Student: The target is a serine hydrolase family protein.

Target sequence: MVKTLIVPGLFGSGEGHWQRHWLVDHPEATLVEQGDWSRPALAAWRSALEAEIARHRAVDIVAHSLGCLLIAGLGGRPIADRVQGVLLVAPCDLEETERLHPGVIDFGAMPRRRLSFPSLVVGSLNDPYMRFDRLRALCERWGSRLIDLGHAGHINIASGFGRWPGGYDLLRVLHGMAKGATPAMPVRQSERSAPTSRQRPFP

Starting binder: MSKKELAKQPGVFMEKMENGEEFMKGEEFKERKKKIKKIASEVLTEEEKKEFLELFEAMIDAYVNGEAEKGLEIYRKILELLE

Modelled complex:
């Protein structure tokens, strides 16, 4: 069984957050602990993440907000070879995050390198931490598939995302993307076709 | 202590309000509220303090009433005040 690492953002996802429910609902899920959730610093957070990844042969990762940037910053690091796939929910823009939390984060520059692992990004049209047009451009650089949830705020408790079973469905979608990257079988012509098609290349 | 240090405190409070209904019923809510008022008294003029506390209480009220968009708008006004 592949471990699912839960990677919160700024302030560590409080009680009732969908990431906390994920930890209760799925025994394969485990939290990546950070020494200080309120003062994110890239070096410390990366060290904790890599230490947790190193405990496992392979992992999936489910991240929120600033945690998404931590995952996207794994590019070119040897430990990334253990990452099987990532679900990146509401990635934040460091400029917008600095405007909302002046002097709080020390995370350097936005990671823009193409990701070496399958990635599914979940975005919101009215996220105060990320303009959607910037998220779309970022996903093109990362090579990620982007799911648009409409007006979902920052995809947190305040926007209605306490218990979020849809996230579990999206992890299954991510697993299908990993299989679809294998040339073993062509995907059947979709009979779920009205809203989607099978050949969804990522940029 | 400076306005820049004060500005960090309402953001922590706002995020906890957005991510935890139980926060609002607990001791941490009361403790953080007191701390922020104390810091505001140390770094703001009386006129600034009055405006800050009015906005801070309004932000809390908005989140308590489930009006998260309004709460965030008020939070942005607090940030502008503390610039």

Tutor: Every structure and effect on binding here is a computed prediction, not a measured result.

Student: The first design is M14->Q/E18->N, in the binder's first helix. M14 grazes target H101 and Y129, while E18 hydrogen-bonds to N156 and rests on A158, backbone bonded to backbone. Beneficial, detrimental or neutral?

Tutor: Strongly detrimental, by prediction. The binder has no reliable placement. Shortening E18 or making M14 polar could be responsible, and the starting design remains the running best.

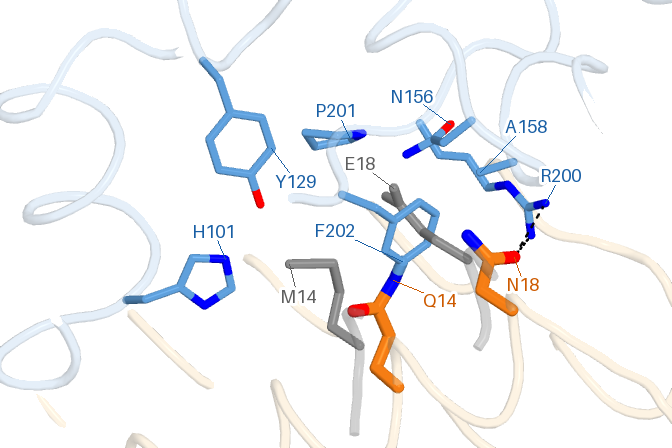
M14->Q/E18->N near target H101, Y129, N156 and A158, with old side chains gray, new ones orange and target residues blue. Dashes in these pictures mark polar contacts in a single prediction; some don't hold up in repeat predictions, and the text doesn't count them.

Student: Binder V12, in the same helix, lies against target F11. Would V12->Y tighten or loosen the grip?

Tutor: Tighten it, the prediction says, so this becomes the running best. Tyrosine also meets F11, and probably covers more of its ring than valine can.

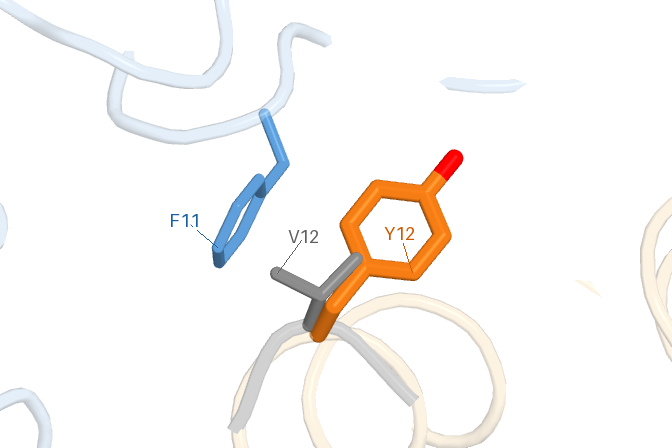
V12->Y beside target F11.

Student: Binder K8, a turn earlier, leans on target V104. Does K8->L give better affinity than the running best?

Tutor: No, poorer predicted affinity. Leucine only brushes target R39, P102 and V104. Lysine's longer, flexible chain may reach this loop more easily.

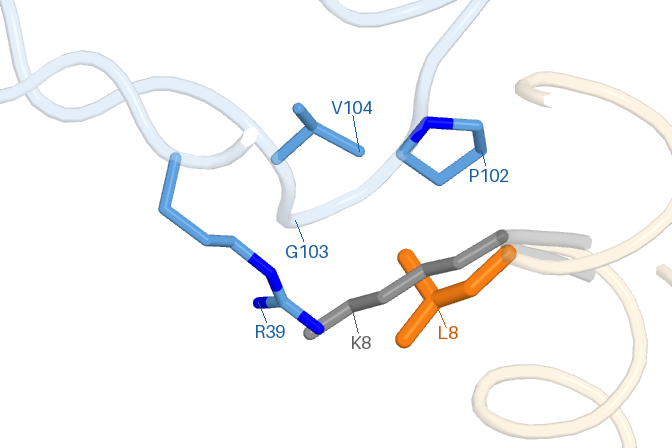
K8->L with target R39, P102, G103 and V104.

Student: How would you label Y12->V/N19->Y? Binder Y12 contacts target F11, and N19, at the end of the first helix, contacts H17.

Tutor: Strongly detrimental in the model, with no dependable complex. Valine undoes the earlier gain, but the starting design docks with it, so I suspect the bulky tyrosine at 19 adds trouble.

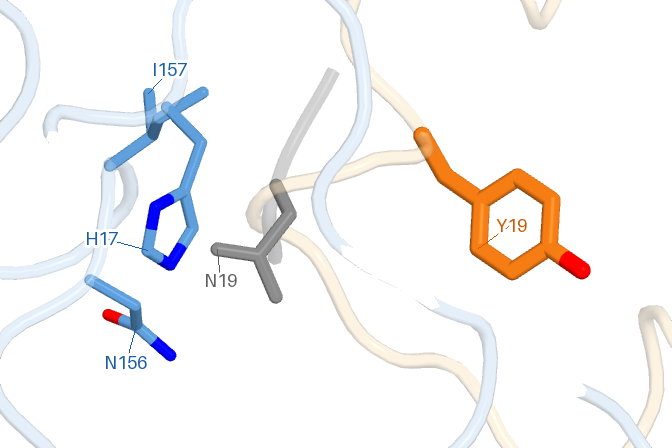
N19->Y overlaid on the earlier pose, with target H17, N156 and I157.

Student: Binder G11, in the first helix, sits just within reach of target F11 and H101. Does G11->L tighten or loosen things?

Tutor: It is predicted to loosen them greatly, leaving the placement uncertain. Glycine probably lets the helix approach closely, with no room for leucine.

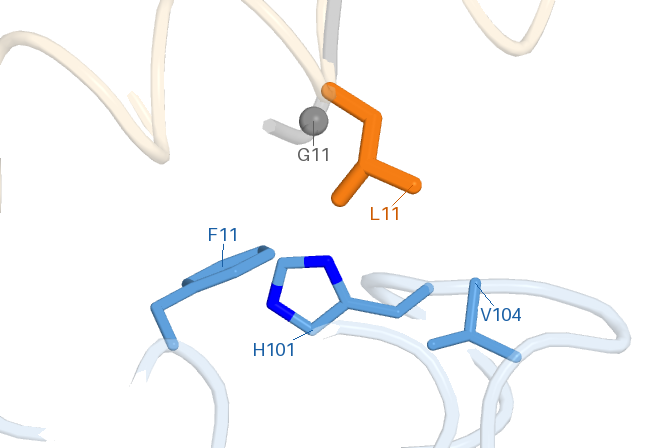
G11->L near target F11, H101 and V104.

Student: In the binder's fourth helix, L79 nestles against target L100 and P102. Does L79->A improve affinity?

Tutor: No, predicted affinity is far poorer, and no convincing arrangement emerges. Alanine is likely too short to cover that hydrophobic patch.

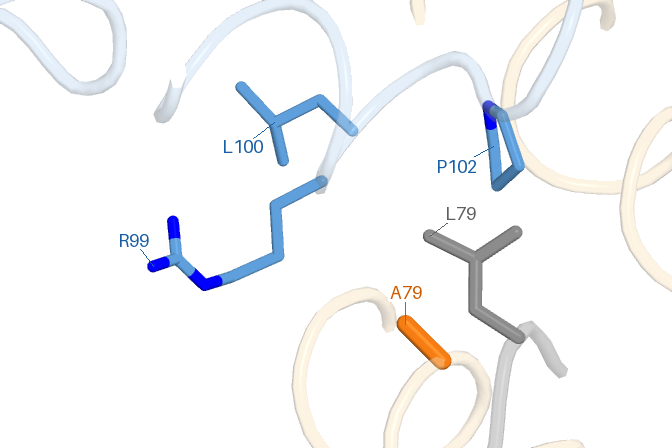
L79->A with target R99, L100 and P102.

Student: What label does L79->W get, at that same contact with target L100 and P102?

Tutor: Strongly detrimental, as computed, again without a trustworthy pose. Since both smaller and larger residues fare badly, the site seems to need leucine's size and shape.

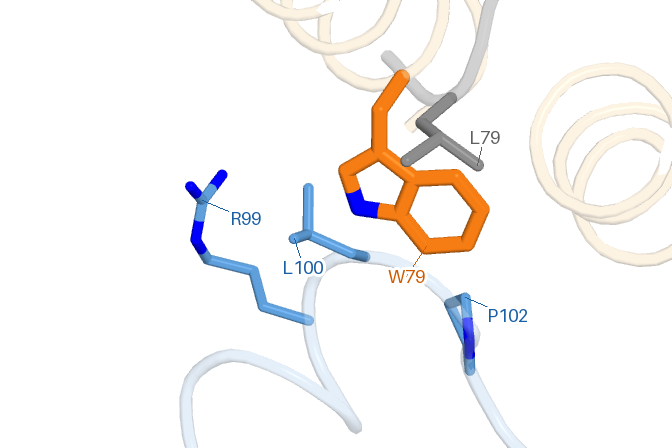
L79->W with target R99, L100 and P102.

Student: Binder Y12 touches target F11, and E69, in the fourth helix, skims N126. Would Y12->R/E69->K tighten or loosen the grip?

Tutor: Loosen it, by prediction. R12 still reaches F11, but K69 has no lasting contact, and binder E15 loses a hydrogen bond to target Y129. Arginine may suit F11 less than tyrosine does, though either mutation could be the cause.

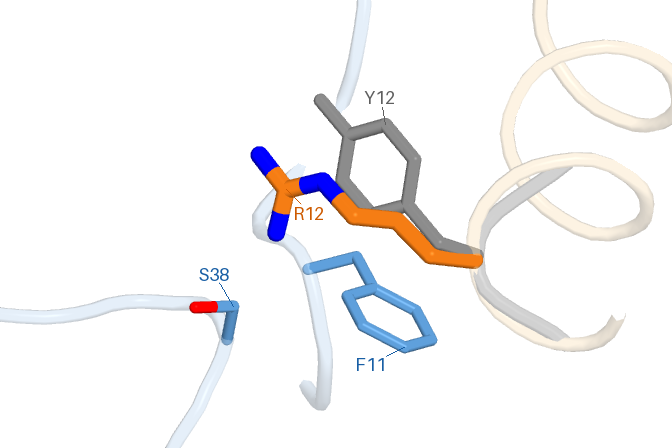
Y12->R near target F11 and S38.

Student: Does E18->W/L79->V give better affinity? Binder E18 holds target N156 and A158, while L79 covers L100 and P102.

Tutor: No, far poorer expected affinity, with no settled docking. Tryptophan cannot mimic glutamate's hydrogen bonding, and valine has less reach than leucine. Either might be enough.

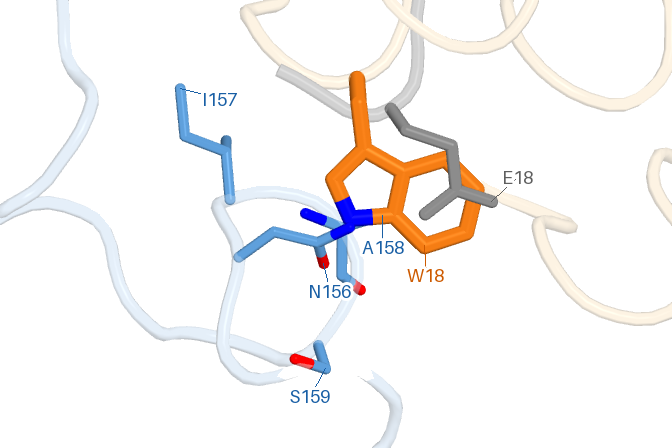
E18->W overlaid on the earlier pose, with target N156, I157, A158 and S159.

Student: The binder's E15, in the first helix, presses on target F11 and hydrogen-bonds to Y129. Is E15->A beneficial, detrimental or neutral?

Tutor: Strongly beneficial in the prediction, making it the running best. Alanine keeps the F11 contact, and binder K8 now also rests on target G103, although binder E22 comes near the like charge of the target's E15. Burying a carboxylate beside F11 probably costs more than its hydrogen bond repays.

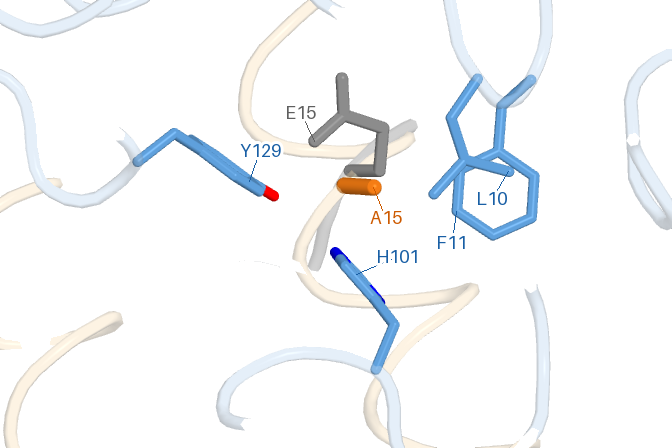
Binder E15->A among target L10, F11, H101 and Y129.

Student: Binder Y12 still lies on target F11. Tighter or looser with Y12->F?

Tutor: Looser, as modelled. Phenylalanine keeps that contact, and binder N19 gains one with target H17, so the contacts don't explain the drop. Tyrosine's hydroxyl may suit the polar surroundings near target S38.

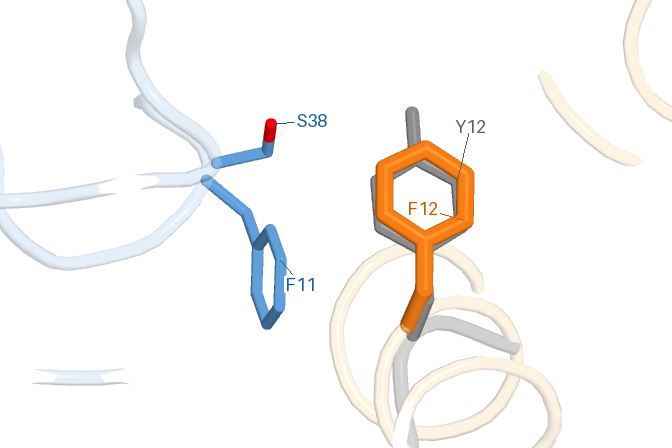
Y12->F near target F11 and S38.

Student: Binder Y75, in the fourth helix, lies against target L100 and hydrogen-bonds to its backbone. Does Y75->F raise affinity?

Tutor: No, predicted affinity falls. The ring stays on L100, but the hydrogen bond goes, as does binder L79's contact with target P102. The hydroxyl likely helps position this helix.

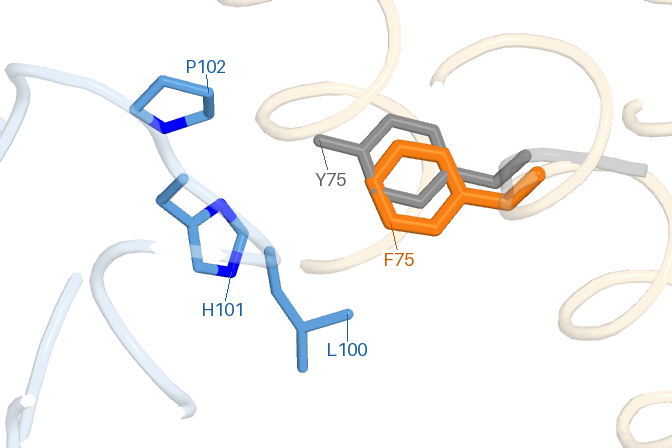
Y75->F with target L100, H101 and P102.

Student: Choose a label for E18->R/E69->L. Binder E18 bonds to target N156 and A158, and E69 only just reaches N126.

Tutor: Strongly detrimental, by prediction, with the binder's position unresolved. I suspect the charge reversal at 18, which has the more substantial contacts, but this pair cannot establish that.

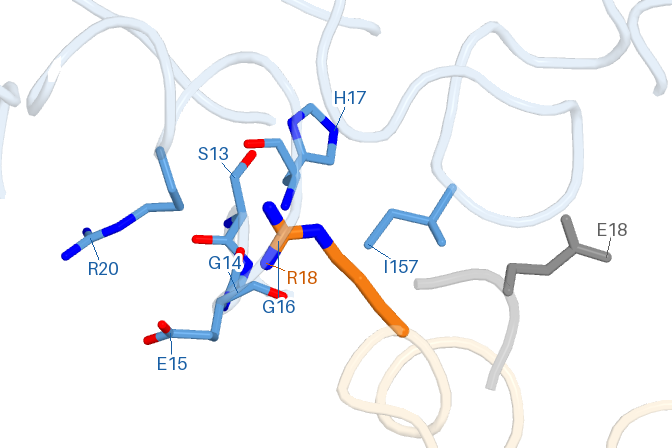
E18->R overlaid on the earlier pose, with target residues including G14, E15, H17 and I157.

Student: Binder R76, in the fourth helix, lightly touches target L100 and P128. Would R76->I tighten or loosen the grip?

Tutor: Loosen it, the model suggests. Isoleucine keeps no consistent contact with the target. It is probably too short to reach those nonpolar residues.

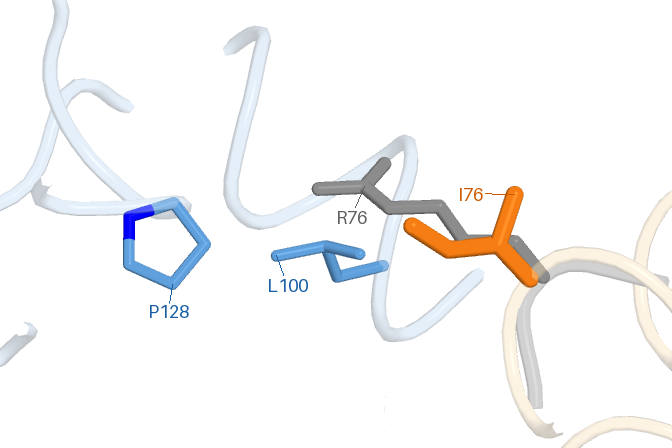
R76->I near target L100 and P128.

Student: Does E18->K/E69->Y improve affinity? Again, binder E18 engages target N156 and A158, and E69 grazes N126.

Tutor: No, computed affinity is far poorer, and no pose is credible. Lysine cannot accept a hydrogen bond as glutamate can. Every replacement of E18 so far fares badly, though always alongside another mutation.

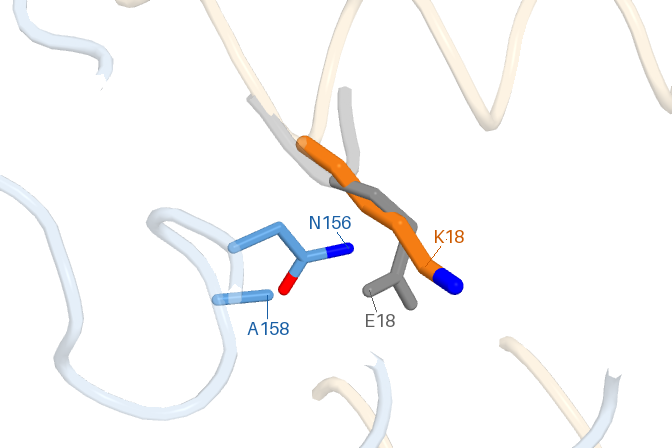
E18->K overlaid on the earlier pose, with target N156 and A158.

Student: Binder K4, early in the first helix, rests on target P102. Which label fits K4->Y?

Tutor: Strongly detrimental, as predicted. Yet tyrosine keeps the P102 contact and adds a hydrogen bond to the backbone of target G103, so the contacts don't account for it. Losing lysine's charge near target E98 might matter.

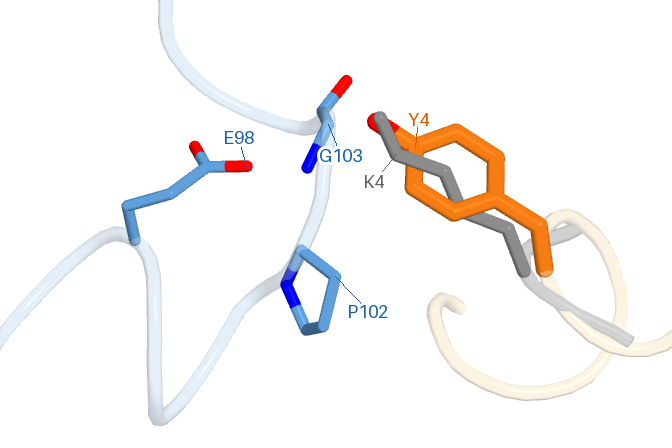
K4->Y with target E98, P102 and G103.

Student: In the loop after the first helix, binder E21 has no regular partner, and E22 lies against the target's E15, acid beside acid. Tighter or looser with E21->V/E22->N?

Tutor: Tighter, by prediction, and it becomes the running best. V21 contacts target E15 and I157 and bonds to E15 through the backbones, while N22 hydrogen-bonds to that same glutamate. Binder E18 and N19 gain backbone bonds to target I157 and G14 respectively, and binder Y12 reaches target S38. Less repulsion and added nonpolar contact likely let the loop settle, though the mutations' shares can't be separated.

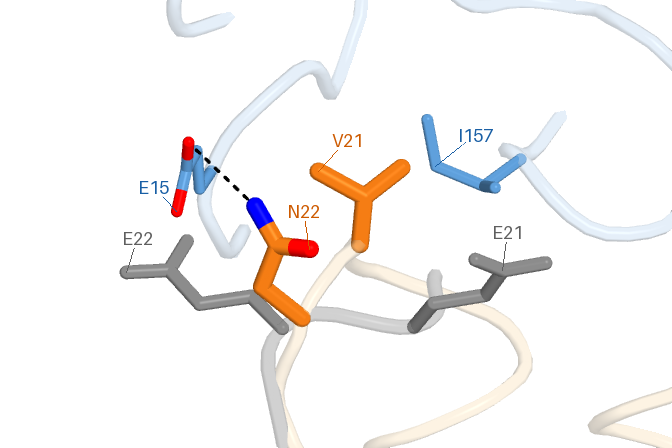
E21->V/E22->N beside target E15 and I157.

Student: Binder G20, in that loop, brushes target G14, E15 and I157. Does G20->D give better affinity than the running best?

Tutor: No, about equal predicted affinity, so G20 stays. Aspartate rests on target G14 and hydrogen-bonds to the backbone of target E15. Binder N19 gains a hydrogen bond to target H17 and binder V21 meets target G16, but binder N22 loses its bond to E15. The gains and the loss may cancel.

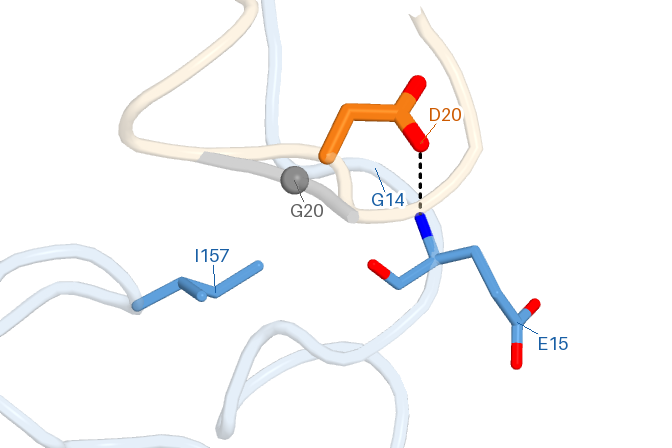
G20->D with target G14, E15 and I157.

Student: Which design comes out best overall?

Tutor: The one carrying V12->Y/E15->A/E21->V/E22->N. It is predicted to bind far better than the start, with a confidently modelled interface.

Final sequence: MSKKELAKQPGYFMAKMENGVNFMKGEEFKERKKKIKKIASEVLTEEEKKEFLELFEAMIDAYVNGEAEKGLEIYRKILELLE

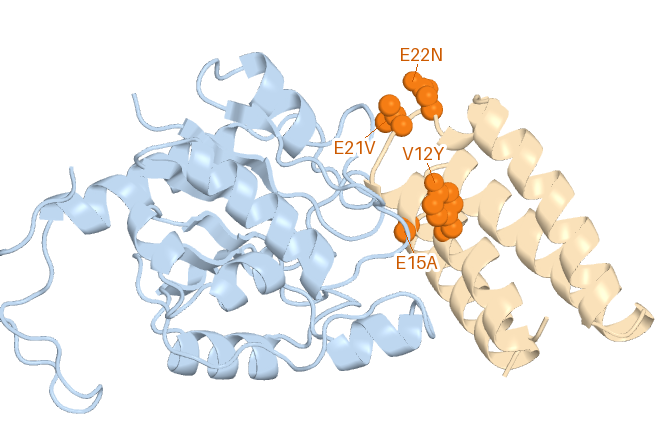
The final complex, with the target pale blue, the binder pale orange and side chains that differ from the start as orange spheres.

Student: What does this target want from a binder?

Tutor: Around target F11, the predictions favor tyrosine at binder position 12, a small uncharged alanine at 15 and glycine at 11. Along target L100 to V104, they favor leucine at 79, tyrosine with its hydroxyl at 75, and the long chains of K4, K8 and R76. Binder L72 and A68 also contact target P128 and A158 respectively, but their importance is untested.

At target N156 to A158, they favor keeping binder E18, though no mutation isolates its role. Beside the target's E15 and I157, they favor nonpolar V21 together with a neutral hydrogen-bonding N22.

They argue against acids at binder 15 and the 21–22 pair, bulk at 11 and probably 19, and resizing L79. An extra hydrogen bond is no guarantee either: K4->Y adds one and loses predicted affinity, while E15->A gives one up and brings the largest predicted gain.